Researcher: The target is YbaZ, a DNA base-flipping protein from Ventosimonas gracilis, possibly just one domain of it. Its sequence is: MLRDKPLSESQLNERHLRLYAALAQIPPGCVMSYGELAQQAGLGRAARWVGRVLAQLPDDSRLPWHRILRADGRLGLPADSPSARKQCERLRSEGVLVENGRVKGFKQDAP

The starting nanobody, numbered sequentially rather than by an antibody scheme, is: QVQLVESGGGLVQAGGSLRLSCAASGITLRLADVAWYRQDPGKQRALVARIRRDGSTYYDDSVKGRFTISRDNAKNTVHLQMNSLKPEDTAVYYCNAFTFKHFDMYWGQGTQVTVSS

Backbone model:
């Protein structure tokens, strides 16, 4: 689904800024789920809202949206989309193994 | 290159005051939402105070009435005036800036605040 437009300045509130701050702290080579990001941002159970907000980021944002996955380790974007290809390329450049739209070892190898 | 540099931390007795400063280069803080976060060992950074581009402010309940965030656009700085300090205010304090044009977020390296009893 195409987004109609990015968020305007007047639409940004404390929830957005907390989410962006948590997102900005994820280092290269690390990934987490939409739900985990919501929890780290202090937003509780808000995975769907997180997904919507990340989809509204400007194309040239340097926020590491590519490090956010579905809980099962799948990329959350349509497999044939330009955004999914970009996400995969960025993850691979950071040393993350991505096969068939899924990050290998996500939560499967957690201690 | 964007850089945020915190200063003004140090050791102070309980009940004392400190003034933290965040100086920016590479971005104009007038166009940014700027916040102070604190970090305790082993914990995530927690929001302390924010000043929005429109001048509106937010404070965590634990610091309301004791801390004041302010912006000096001419000097491209943001300050946190910390009054009536308590030992539980001891932490590393980080400056954080969000720029709307590209939705970019920046962090400083932090400044230590230590409040002794």
């Amino acid at each position: 689904m195409l987004r109609d437009k990015p968020l305007s300045e007047s639409q940004l509130n404390e929830r957005h800024l907390r989410l962006y701050a948590a997102l900005a702290q994820i280092p290269p080579g690390c990934v987490m789920s939409y739900g985990e990001l919501a929890q780290q941002a202090g937003l509780g159970r808000a995975a769907r809202w997180v997904g919507r907000v990340l989809a509204q980021l400007p194309d040239d944002s340097r926020l590491p949206w590519h490090r956010i996955l579905r809980a099962d380790g799948r990329l959350g974007l349509p497999a044939d989309s330009p955004s999914a290809r970009k996400q995969c390329e960025r993850l691979r450049s950071e040393g993350v193994l991505v096969e068939n739209g899924r990050v290998k070892g996500f939560k499967q190898d957690a201690p | 290159q964007v850089q945020l540099v915190e200063s003004g931390g140090g050791l102070v007795q309980a009940g004392g005051s400190l003034r933290l400063s965040c100086a920016a280069s590479g971005i104009t803080l007038r166009l940014a939402d700027v916040a102070w976060y604190r970090q305790d060992p082993g914990k995530q950074r927690a929001l302390v105070a924010r000043i929005r581009r429109d001048g509106s402010t937010y404070y965590d309940d634990s610091v309301k009435g004791r801390f004041t965030i302010s912006r000096d656009n001419a000097k491209n700085t943001v300050h946190l005036q910390m009054n009536s300090l308590k030992p539980e205010d001891t932490a590393v304090y980080y400056c954080n800036a969000f720029t709307f044009k590209h939705f970019d977020m920046y962090w400083g390296q932090g400044t230590q605040v230590t409040v002794s009893s």

Where does it sit?

Modeller: Along the target's helical stretch from E9 to Q25, and against the loop spanning L57 to R62. Every structure and outcome here is computed, not measured.

Researcher: What does R50→Y do? In the binder's CDR2, R50 forms a salt bridge with target E14 and touches L17.

Modeller: Predicted affinity decreases. Tyrosine still touches both and hydrogen-bonds to the E14 backbone, but that probably cannot replace the charge pairing.

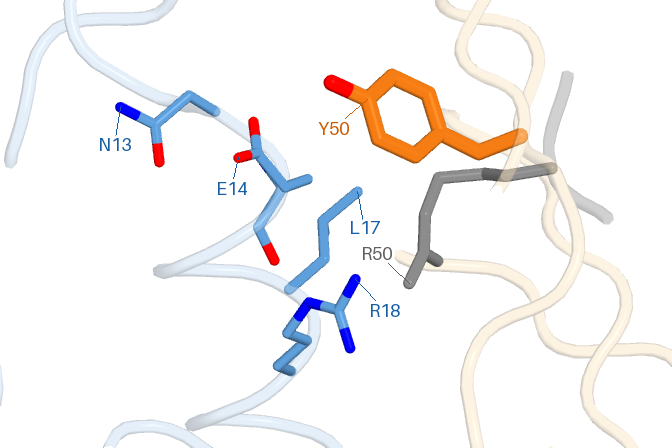
R50→Y near target E14 and L17, with the old side chain gray, the new one orange and target residues blue. Only one of the repeated predictions is pictured each time, with dashes for its possible hydrogen bonds; a bond that most other predictions lack is treated as absent in the text.

Researcher: And F98→L + F100→L in CDR3? F98 lies against target L12, L17 and Y20, and F100 against S8, E9 and L12.

Modeller: The pair is computed to be unfavorable. L98 reaches only Y20, and L100 loses S8. The smaller side chains may cover this patch poorly, though neither can be blamed alone.

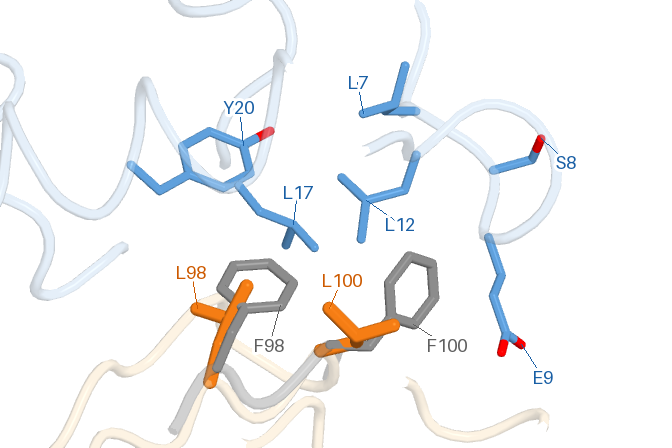
F98→L + F100→L beside target E9, L12, L17 and Y20.

Researcher: What about D33→Y in CDR1, where the aspartate touches target L17?

Modeller: This mutant comes out ahead in the prediction and becomes the current lead. Y33 keeps L17 and reaches E9 with a hydrogen bond, while binder R52 gains a salt bridge to E14. A ring likely suits the leucine better, and it removes a negative charge near target glutamates.

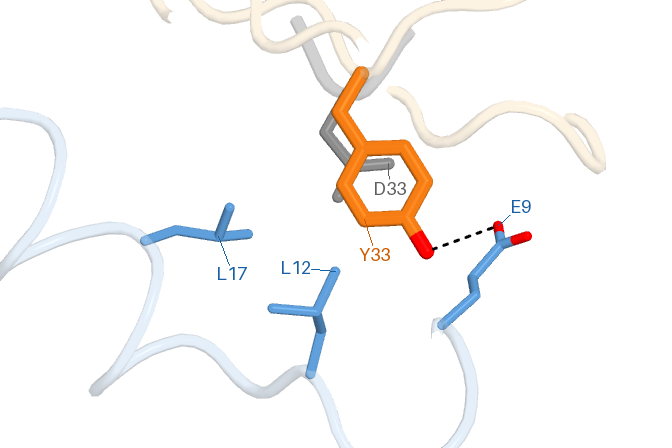
D33→Y with target E9, L12 and L17.

Researcher: Take F100→Y + M105→I in CDR3. F100 now touches target E9 and L12, and M105 meets Y20, A21 and A24.

Modeller: Predicted affinity decreases sharply. Both keep their partners and I105 adds L63, but binder Y33 loses E9. Branched isoleucine might fit the helix less easily than flexible methionine, though this pair alone cannot show that.

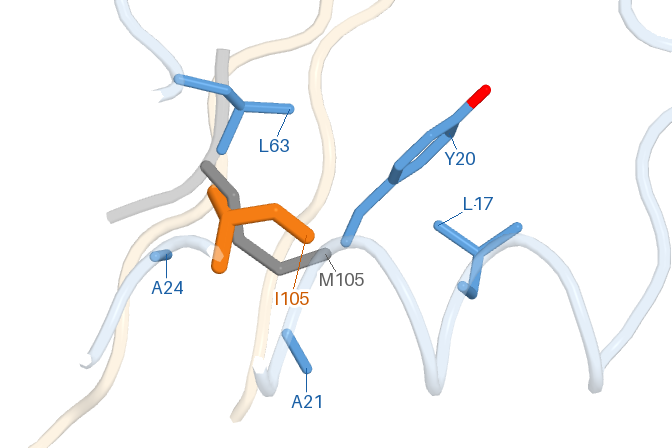
M105→I against target Y20, A21, A24 and L63.

Researcher: How does D104→E fare? This CDR3 aspartate touches target R62 and hydrogen-bonds to its backbone.

Modeller: The prediction is essentially unchanged, so the current lead stays. Glutamate trades the backbone bond for a salt bridge with R62, suggesting either acid serves.

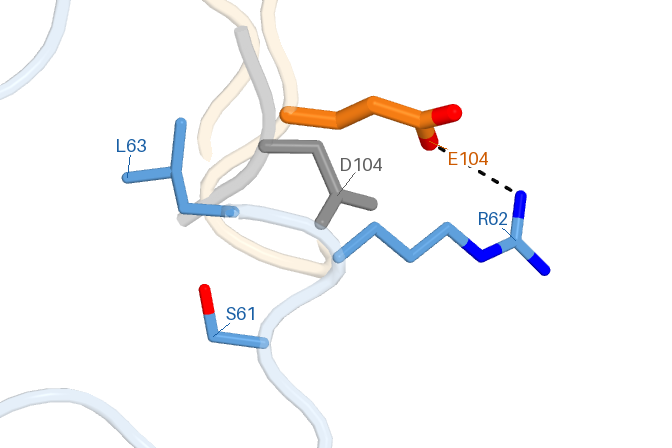
D104→E beside target S61, R62 and L63.

Researcher: And F98→Y, on the ring that contacts target L12, L17 and Y20?

Modeller: It comes out behind in the prediction. Those contacts persist, but binder H102 loses D60 and S61. The hydroxyl may sit awkwardly in this hydrophobic patch and shift CDR3.

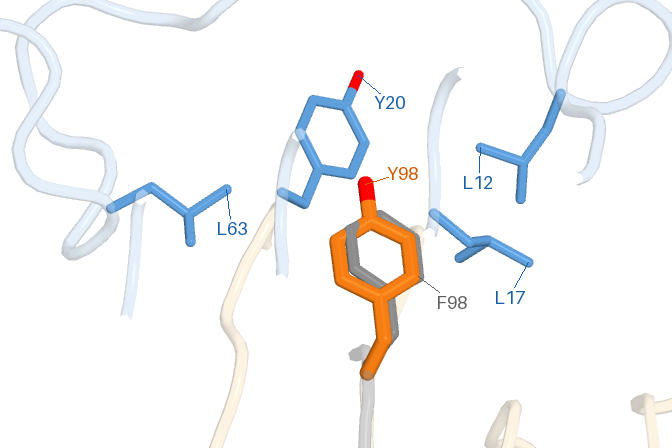
F98→Y among target L12, L17, Y20 and L63.

Researcher: What about F100→Y alone, where the ring meets target E9 and L12?

Modeller: Predicted affinity holds about level, and the substitution is not kept. Tyrosine hydrogen-bonds to the backbone of L7 and E9 but leaves L12, apparently an even trade. That points to M105→I, alone or in combination, as the earlier pair's problem.

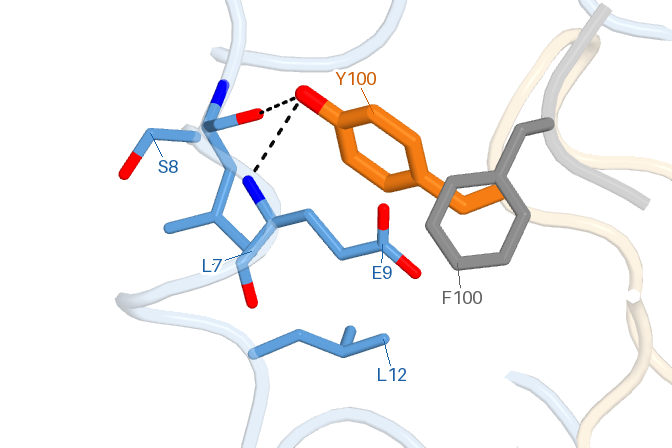
F100→Y near target L7, S8, E9 and L12.

Researcher: Consider Y58→F + F103→P. In CDR2, Y58 only grazes target E14. In CDR3, F103 contacts L7, L12, Y20, L57 and P58, and its backbone bonds to S61.

Modeller: The pair is computed to be roughly neutral and is not carried forward. F58 rests against E14, while proline retains only L57, P58 and the S61 bond. Binder F100 picks up L7 and S8, perhaps compensating.

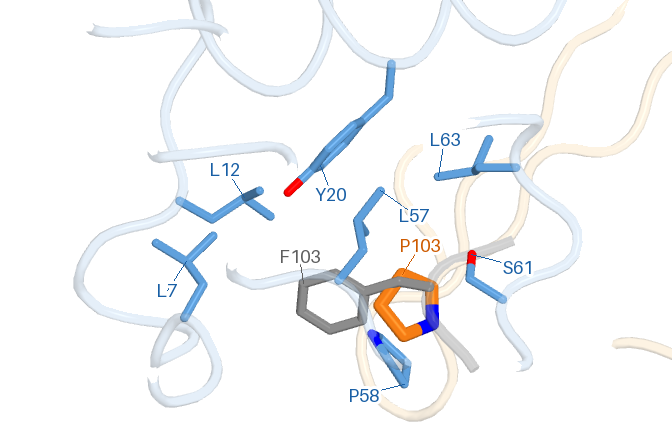
F103→P with target L7, L12, Y20, L57, P58 and S61.

Researcher: What of F98→W + F100→Y? The two phenylalanines share target L12, with F98 also on L17 and Y20, and F100 on E9.

Modeller: This mutant falls far behind in the prediction. W98 keeps the same partners and Y100 bonds to the L7 backbone, but binder H102 again loses D60 and S61. Since F100→Y alone is neutral, tryptophan's bulk is the likely cause.

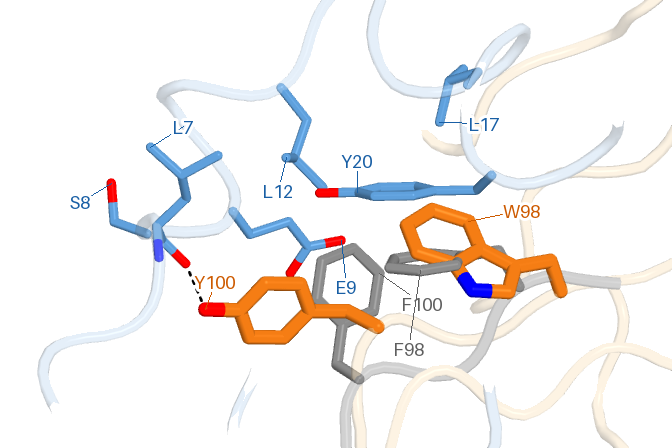
F98→W + F100→Y by target L7, E9, L12, L17 and Y20.

Researcher: And Y33→G? The tyrosine touches target L17 and hydrogen-bonds to E9.

Modeller: Predicted affinity drops. Glycine makes no lasting contact, which suggests tyrosine contributes more than the mere removal of aspartate's charge.

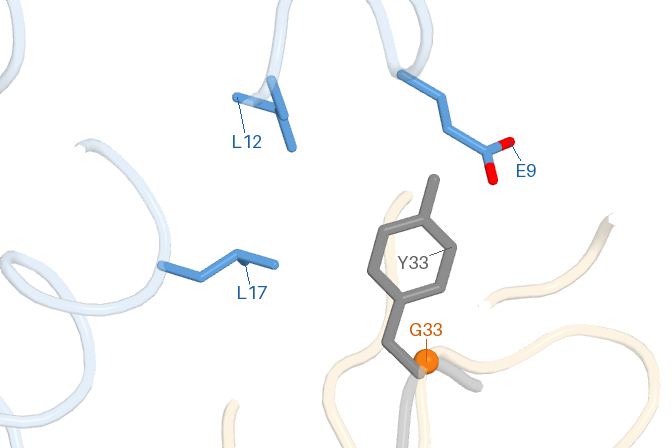
Y33→G near target E9, L12 and L17.

Researcher: How about R53→F, at the CDR2 arginine salt-bridged to target E9?

Modeller: That is computed to be unfavorable. The ring touches E9 but cannot pair with its charge, which probably explains the decline.

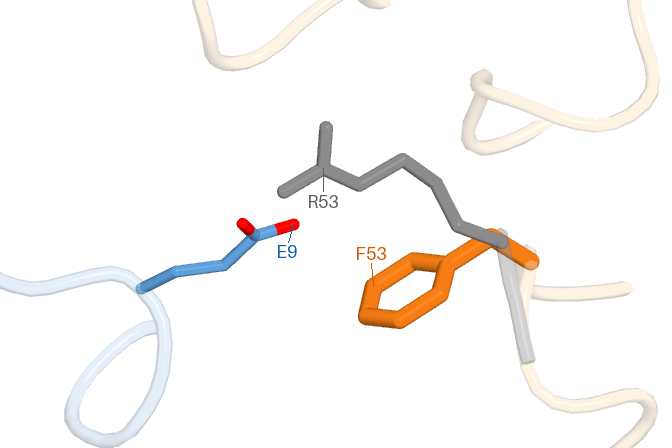
R53→F next to target E9.

Researcher: What happens with D104→K, replacing the aspartate that bonds to the backbone of target R62?

Modeller: Predicted affinity decreases steeply. The nanobody adopts a different pose, with K104 making no stable contact. Repulsion between lysine and R62 is plausible, given that glutamate is tolerated.

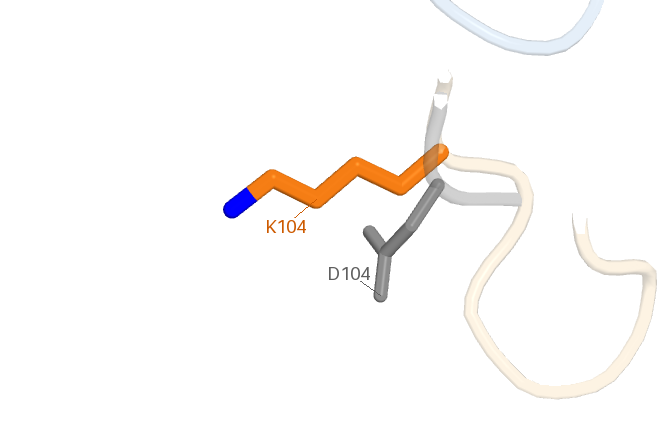
D104→K with the old binder laid onto the new pose, and no target residue close enough to draw.

Researcher: And Y58→V, where the tyrosine just brushes target E14?

Modeller: Predicted affinity increases, making this the current lead, with Y33 retained. Valine settles against E14. A compact side chain may fit better, but F58 makes that contact too, so contacts alone don't explain the gain.

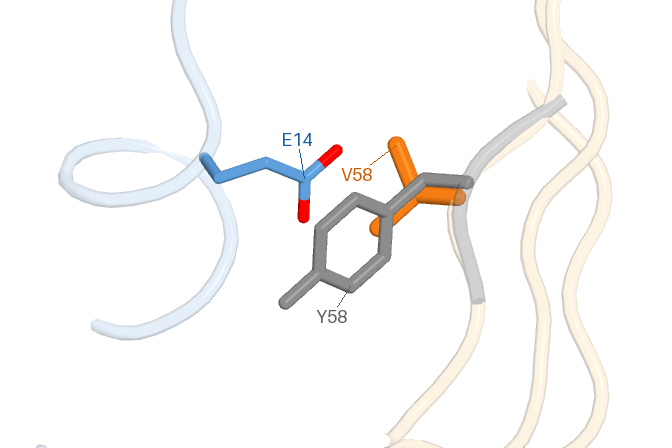
Y58→V beside target E14.

Researcher: How does F100→Y do on this background? F100 still touches target E9 and L12.

Modeller: Again the prediction hardly moves, and F100 stays. Tyrosine gains backbone bonds to L7 and E9, seemingly offset by losing L12 and some of binder H102's contacts.

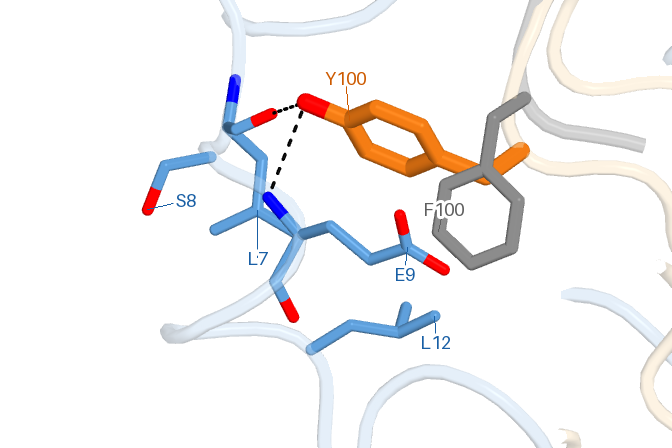
F100→Y alongside target L7, S8, E9 and L12.

Researcher: What about F98→R + F103→M? Both rings touch target L12 and Y20, with F98 also on L17, and F103 on L7, L57, P58 and S61.

Modeller: The pair is computed to be strongly unfavorable. The nanobody cannot be placed reliably, so there are no contacts to interpret. A charge in F98's hydrophobic patch is a plausible cause, but it is not isolated.

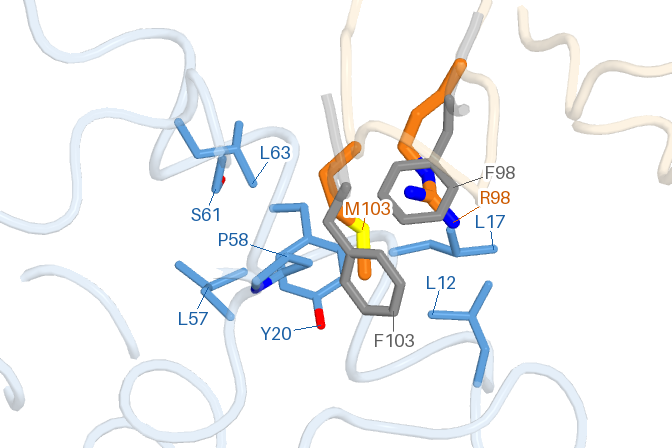
F98→R + F103→M with target L12, L17, Y20, L57 and P58.

Researcher: And L29→F + F103→S? L29 in CDR1 has no persistent target contact, while F103 spans target L7, L12, Y20, L57 and P58 and bonds to S61.

Modeller: It comes out ahead in the prediction and becomes the current lead. F29 also makes no persistent contact. Serine keeps P58 and the backbone bond to S61, and binder F100 gains L7 and S8, as with proline. The loop may have more room to settle, but neither substitution can take sole credit.

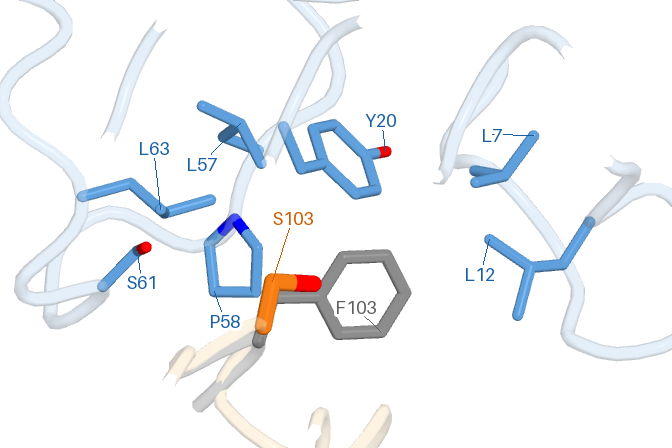
F103→S near target L7, L12, Y20, P58 and S61.

Researcher: Which design is best overall?

Modeller: That one, carrying L29→F + D33→Y + Y58→V + F103→S. It is predicted to bind far better than the start, with a confidently modelled interface. Its sequence is: QVQLVESGGGLVQAGGSLRLSCAASGITFRLAYVAWYRQDPGKQRALVARIRRDGSTVYDDSVKGRFTISRDNAKNTVHLQMNSLKPEDTAVYYCNAFTFKHSDMYWGQGTQVTVSS

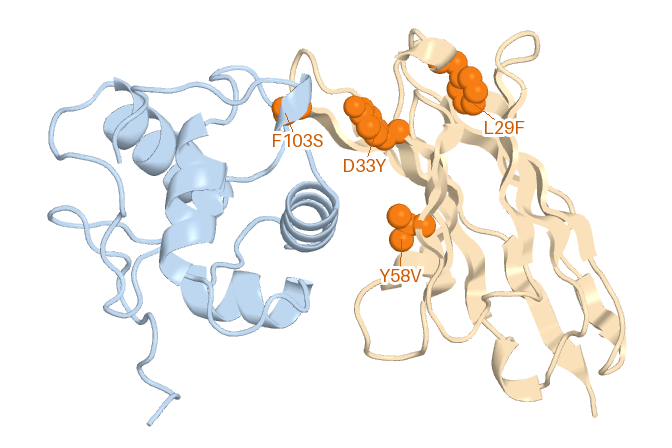
The final complex, with the target pale blue, the binder pale orange and side chains that differ from the start as orange spheres.

Researcher: So what does this target want from a binder?

Modeller: The predictions favor arginines facing its glutamates: binder R50 and R52 at E14, and R53 at E9, where Y33 adds a hydrogen bond. They favor phenylalanine at binder position 98 against target L12, L17 and Y20, phenylalanine or tyrosine at 100, and probably methionine at 105 against Y20, A21 and A24. An acid at 104 suits target R62, beside binder H102's bonds to D60 and S61.

Valine beats tyrosine at binder position 58 in the predictions, and 103 can be small, keeping its backbone bond to S61, at least alongside F29. They disfavor swapping R50 or R53 for aromatics, aspartate or glycine at 33, a hydroxyl or extra bulk at 98, and lysine at 104.